Minibinder edits against a VapC toxin

The target was a type II toxin-antitoxin system VapC family toxin from Mycobacteriales.

Target sequence: MGSNGLLDTSVLFSLDEIDPDELPDSWSISAITLAEIQAGPAAAKDPVEVARRANQAHVISELVDCIPFDARAAHAYAVIYAAVIQSGRKPARRAFDLLIASCAMAEGLDLYTRNPADFRGLEELIRIVAI

Starting binder, 91 residues: SKEEFKRGLIRTVKSIMSFIKELIEAYKKNFPEKAEKLQELYDILKDFLDKLQSGEIDDENEMFYVFMASAKIRMQAFEIKAEVEEAERRQ

Predicted starting complex, target first:
Amino acid sequence: MGSNGLLDTSVLFSLDEIDPDELPDSWSISAITLAEIQAGPAAAKDPVEVARRANQAHVISELVDCIPFDARAAHAYAVIYAAVIQSGRKPARRAFDLLIASCAMAEGLDLYTRNPADFRGLEELIRIVAI
Amino acid sequence: SKEEFKRGLIRTVKSIMSFIKELIEAYKKNFPEKAEKLQELYDILKDFLDKLQSGEIDDENEMFYVFMASAKIRMQAFEIKAEVEEAERRQ
Repeated sequence: MGSNGLLDTSVLFSLDEIDPDELPDSWSISAITLAEIQAGPAAAKDPVEVARRANQAHVISELVDCIPFDARAAHAYAVIYAAVIQSGRKPARRAFDLLIASCAMAEGLDLYTRNPADFRGLEELIRIVAI
Repeated sequence: SKEEFKRGLIRTVKSIMSFIKELIEAYKKNFPEKAEKLQELYDILKDFLDKLQSGEIDDENEMFYVFMASAKIRMQAFEIKAEVEEAERRQ
């Protein structure tokens, strides 16, 4: 049985640092990650970076399967939110990360990230794979 | 750096080509349609590799596309492998 995972935004922004063999056999991104990538050109400081980010957004939109944030993810978010509160943390600081994690939990997917600390406290709910 | 990324990308494309080649050899007798699809994917990767090695592809935007397309091809190869394993299990 092959690995199946959801890639968070940090993986896509660090592709030049990642051995492709570290990616799961099957993978997708969430709509939250896609939104972050689509917003990237507007946040860029110079025209070369605007163009680079626009190309990345275009390529990802064409080639990568995207998982919606739907009602099942919203139900998973309640469980994740409670776990963060119980850990003594403030969910608002990690809002995008928690929404991405909710998509992974709802779909039963492992969450692949460059920053496992961003998902600290959720390890019993979803499998976090640091790459 | 761009040069480190390019070297890593070449290694990646070669690794995926090797994986697909093994599947083609394994499937060409009993699953010829699957082997033909895998050959199409292999040919795309060979074209990428040739262009990376010749310098025809050297721009960061083009290399990003090659990386993502190669990653998608890898997923497609795993999907075909899973289909064959399911078909064999039902025997």

All structures and binding changes here were computational predictions, not experimental observations.

Trial 1 made A69S+K72Q in the binder's third helix, where A69 grazed target L63 and K72 packed against it. With these edits, the binder was predicted to bind much less tightly than the starting design. No reliable pose emerged, and neither edit could be blamed alone.

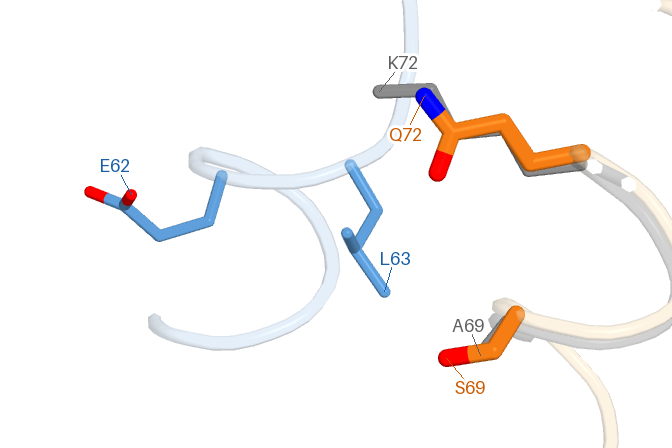
A69S+K72Q near target E62 and L63, with old side chains gray, new ones orange and target residues blue. Throughout, dashed lines are the polar contacts of just the one model drawn; the text goes by what most predictions agree on, which may be fewer bonds.

Trial 2 made A71H, at a third-helix alanine that just reached target W27. Computed binding was about unaltered, and the edit was not kept. The histidine packed and hydrogen-bonded with W27, but binder R74 lost its hydrogen bond to the target P24 backbone, perhaps cancelling the gain.

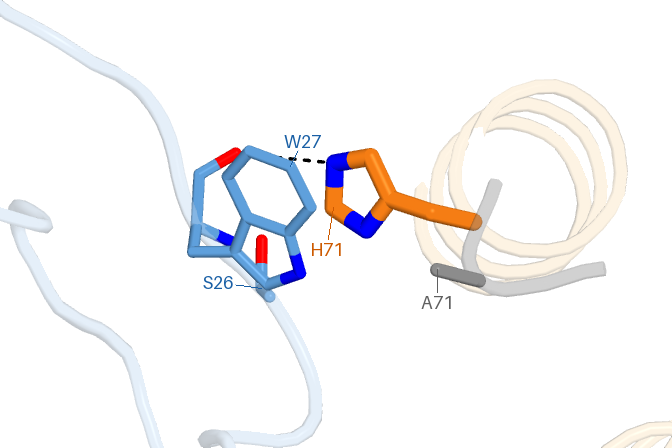
A71H near target S26 and W27.

Trial 3 made A71G at the same alanine beside target W27. It rendered the binder far less potent in predicted binding, with no dependable pose. Glycine probably loosened the helix as well as removing the small contact.

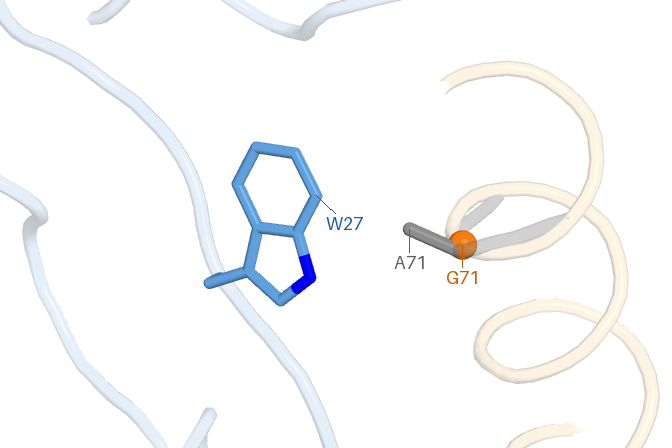
A71G overlaid on the earlier pose, near target W27.

Trial 4 made A69E+A71Q+R74H+F78E. The alanines brushed target L63 and W27, R74 bonded to the target P24 backbone, and F78 lay against target D25. With this set, modelled binding was much weaker, and the binder could not be placed reliably. Putting glutamate near D25 may have added charge repulsion.

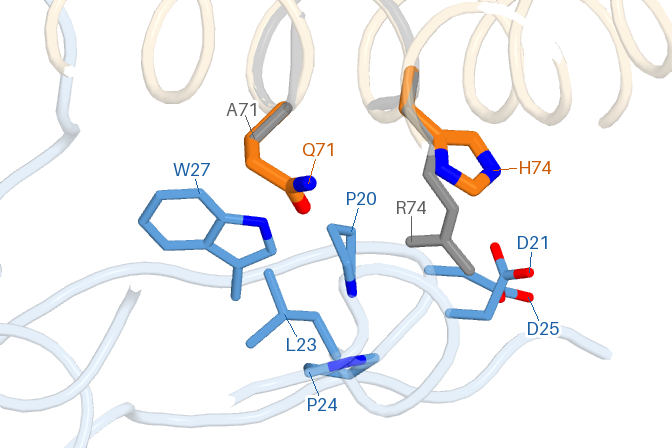
A71Q+R74H overlaid on the earlier pose, near target P24 and W27.

Trial 5 made M75F, replacing a methionine that rested on target strand residues S26 and W27. The computed result was far weaker binding and no settled pose. A rigid ring may not have fitted where the flexible methionine did.

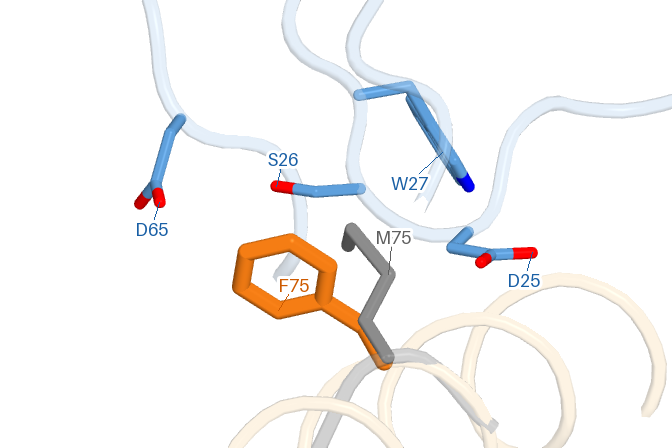
M75F overlaid on the earlier pose, near target S26 and W27.

Trial 6 made F64M+F67L+A71K+F78M. F64 covered target Q56, V59 and I60, while F67, A71 and F78 met target L15, W27 and D25 respectively. The edits left the binder far less potent in predicted binding, without a trustworthy pose. Losing so much aromatic surface, or putting a charge beside W27, could have been responsible.

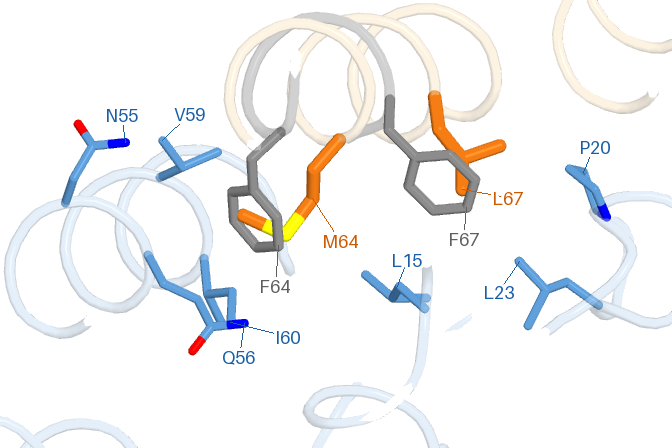
F64M+F67L near target L15, Q56, V59 and I60.

Trial 7 made F5Y+F19L in the first helix. F5 packed against target D16, and F19 had no lasting target contact. With this pair, the binder was predicted to bind more tightly, and it became the best design so far. Y5 stayed against D16, and binder R74 gained a hydrogen bond to the target L23 backbone. Tyrosine's polar hydroxyl may have suited the acidic neighbour.

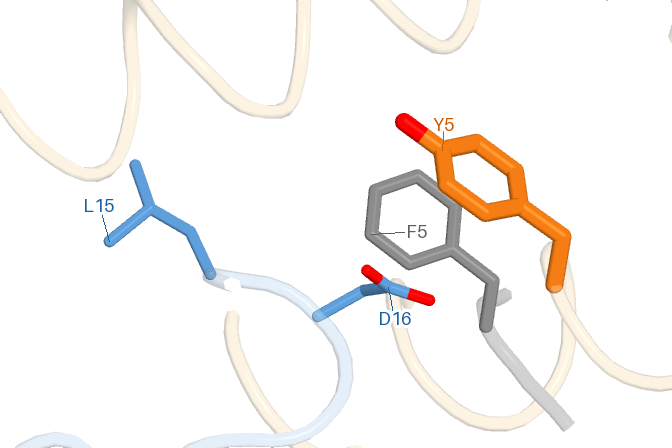
F5Y near target L15 and D16.

Trial 8 made A71P, where the alanine now lightly touched target L15 and W27. Computed binding was much weaker than for the best design so far, and the pose was uncertain. Proline lacks the backbone NH that a helix needs and probably distorted this one.

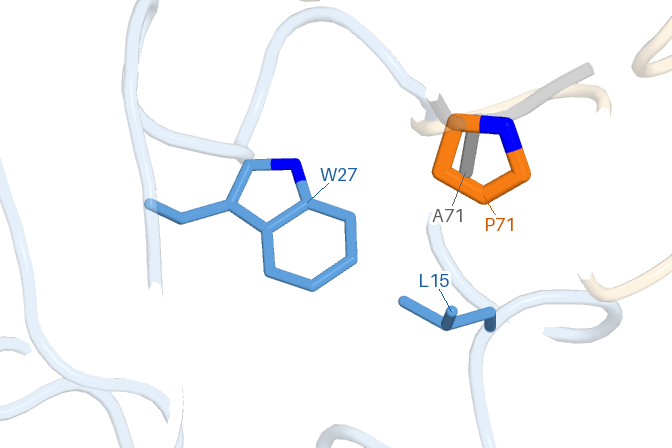
A71P overlaid on the earlier pose, near target L15 and W27.

Trial 9 made K72M, at the lysine lying against target L63. It rendered the binder less potent in predicted binding. Methionine kept L63 and also reached target W27, so the contacts did not explain the loss. Lysine's charge may have mattered on this acidic target.

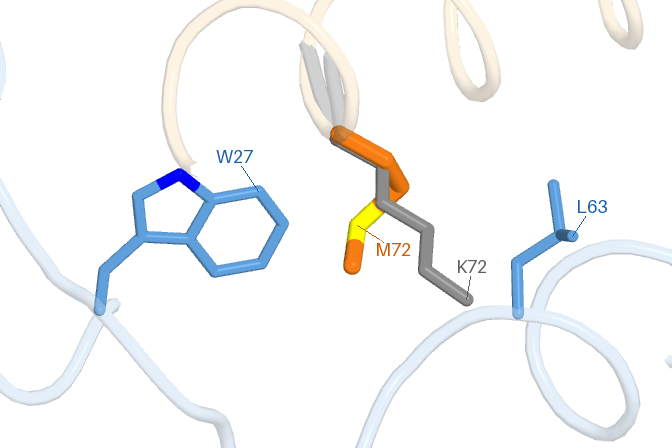
K72M near target W27 and L63.

Trial 10 made Y5F, reverting the tyrosine against target D16 while keeping binder L19. With the reversion, the binder was expected to bind less tightly. Phenylalanine still packed against D16, which suggested that the hydroxyl itself had contributed in trial 7.

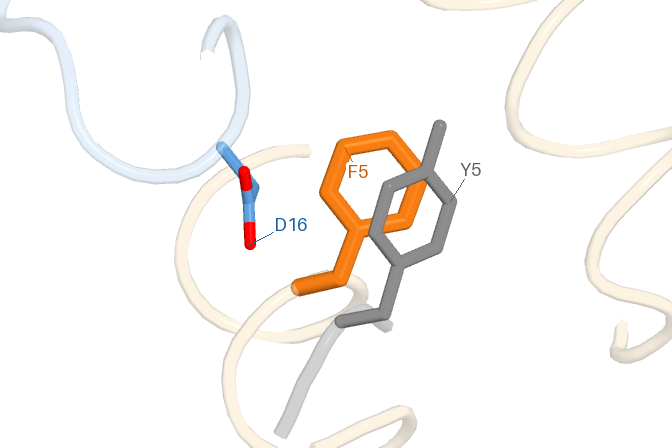
Y5F near target D16.

Trial 11 made G8P+F67Y+A69R+F78A. G8 grazed target D16, F67 contacted target L15 and D16, A69 brushed target L63, and F78 lay on target D25. Computed for this set was far weaker binding, with no credible pose. Proline in the first helix was a plausible cause, though untested alone.

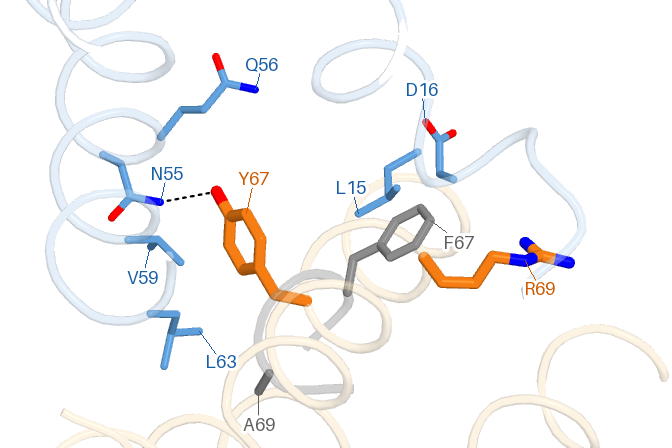
F67Y+A69R near target L15, D16 and L63.

Trial 12 made N61L+A69Y. N61 sat against target N55, and A69 only skimmed target L63. The pair made the binder much less potent in predicted binding. Leucine still met N55, tyrosine added little at L63, and binder F67 lost target D16. A nonpolar side chain may have suited the polar N55 poorly.

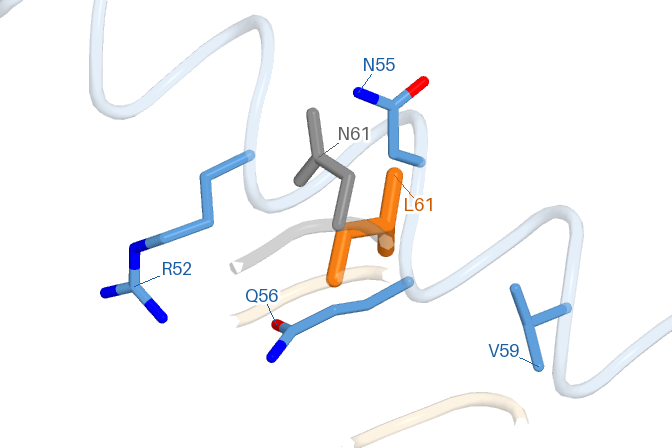
N61L near target R52 and N55.

Trial 13 made G8N+F64H+M68V+K72I. G8 lay just beside target D16, F64 covered target F13, Q56, V59 and I60, M68 met target L15 and V59, and K72 met target L63. With these edits, modelled binding was far weaker. The pose shifted, and H64 left the largely hydrophobic patch to hydrogen-bond with target R52. New contacts from binder I72 to target W27 and V64 apparently did not compensate.

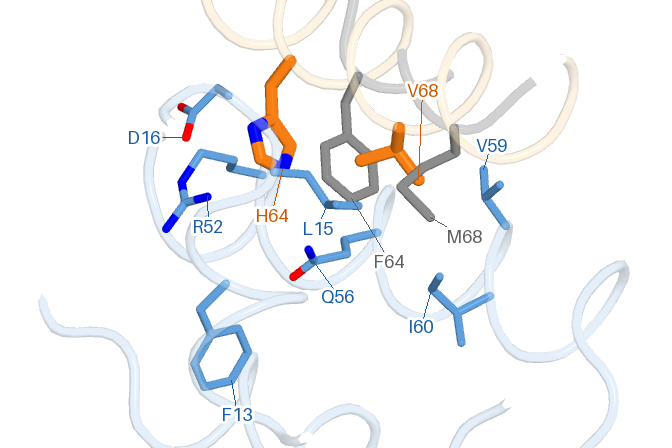
F64H+M68V near target F13, R52, V59 and I60.

Trial 14 made Y5L+A69Y+R74L+M75N. Y5 touched target D16, A69 grazed target L63, R74 bonded to the backbone of target P20, L23 and P24, and M75 rested on target S26 and W27. Computed binding fell steeply, and no reliable pose remained. Leucine's side chain could not make arginine's hydrogen bonds, one of several possible causes.

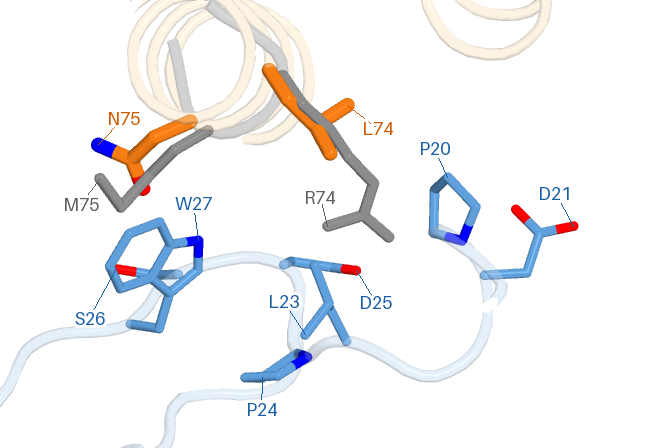
R74L+M75N overlaid on the earlier pose, near target P20, L23, P24 and W27.

Trial 15 made N61K, at the asparagine facing target N55. It rendered the binder far less potent in predicted binding, leaving the pose unresolved. The long, positive side chain may have been repelled by nearby target R52.

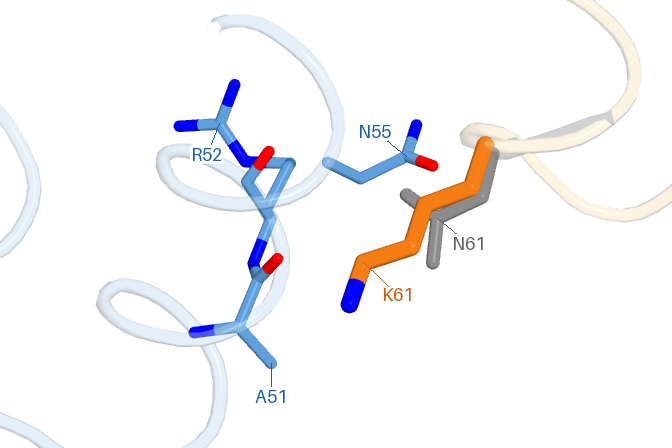
N61K overlaid on the earlier pose, near target R52 and N55.

Trial 16 made A71H again, now alongside Y5 and L19, at the alanine grazing target L15 and W27. With this edit, the binder was predicted to bind much more tightly, and it became the best design so far. Histidine packed against target L15, P20 and W27, probably filling space that alanine left empty. Unlike in trial 2, binder R74 kept its backbone hydrogen bonds, which may explain the difference.

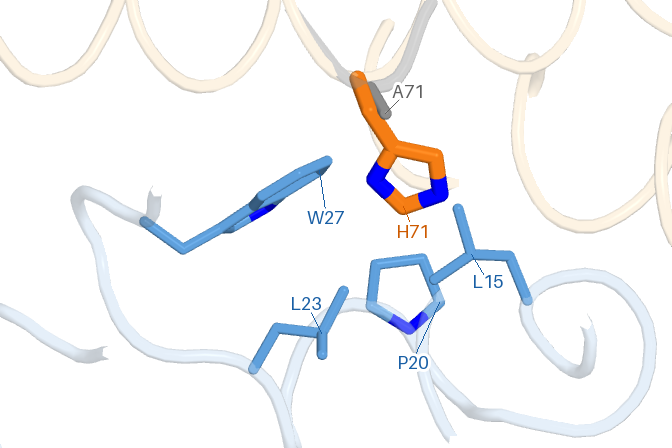
A71H near target L15, P20 and W27.

Trial 17 made K37Q+N61D+F67L+M68I. K37, in the second helix, had no regular target contact. N61 met target N55, F67 met target L15 and D16, and M68 met target L12, L15, V59 and L63. Computed binding was tighter, making this the best design so far. D61 and L67 kept the old partners, I68 settled against target V59, I60 and L63, and binder K72 gained a hydrogen bond to the L63 backbone. Aspartate may have suited nearby target R52, but no edit was isolated.

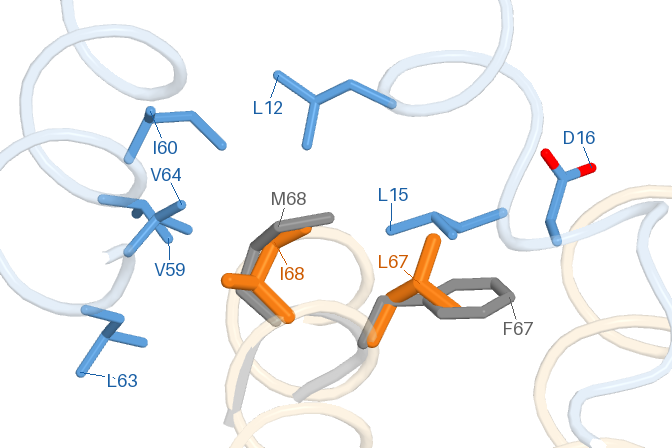
F67L+M68I near target L15, V59, I60 and L63.

Trial 18 made Y5K+I16M+Y65F+F78V. Y5 packed against target D16, I16 against target P20, Y65 against target V59 and L63, and F78 against target D25. The set left the binder less potent in predicted binding. F65 and V78 kept those partners, but K5 hardly reached D16, M16 and binder S15 lost P20, and binder R74 lost its bond to P20. A looser hold around D16 and P20 was the likely cost.

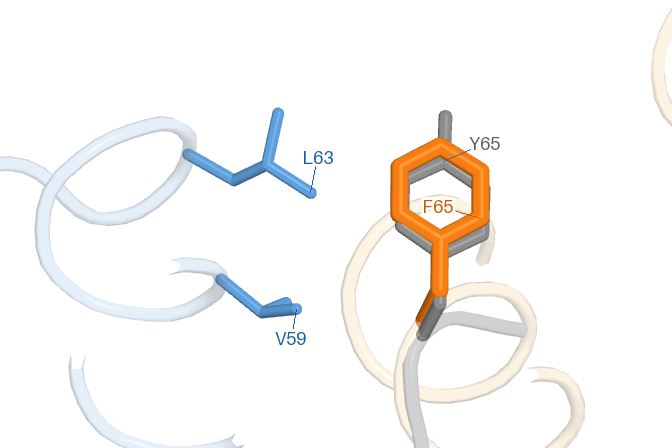
Y65F near target V59 and L63.

The best design overall came from trial 17 and carried F5Y+F19L+K37Q+N61D+F67L+M68I+A71H. It was predicted to bind far more tightly than the starting design, with a confidently modelled interface.

Final binder: SKEEYKRGLIRTVKSIMSLIKELIEAYKKNFPEKAEQLQELYDILKDFLDKLQSGEIDDEDEMFYVLIASHKIRMQAFEIKAEVEEAERRQ

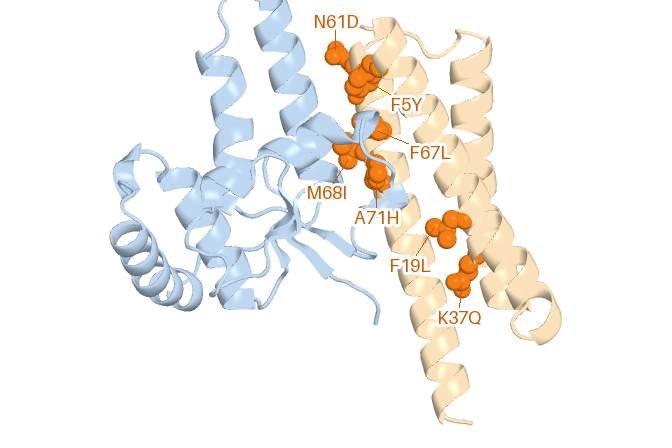
The final complex, with the target pale blue, the binder pale orange and changed side chains as orange spheres.

The predictions favored a third helix that laid binder F64, Y65, L67 and I68 over the target's hydrophobic F13, L15, V59, I60 and L63. Further along, they favored histidine at 71 against target L15, P20 and W27, and flexible methionine at 75 on target S26 and W27. At the polar edges, the best design had binder K72 and R74 bonding to target backbone, F78 on target D25, D61 against target N55, and E60 in a salt bridge with target R52. In the first helix, tyrosine was preferred to phenylalanine at 5, beside target D16, while S15 and I16 covered target P20.

The predictions disfavored glycine or proline at binder position 71, lysine at 61, methionine at 72 and phenylalanine at 75. Every variant that changed binder F64, A69, R74 or F78 also fared worse, though always in company with other edits. That was weaker evidence, since F67L appeared both in a losing set and in the best design.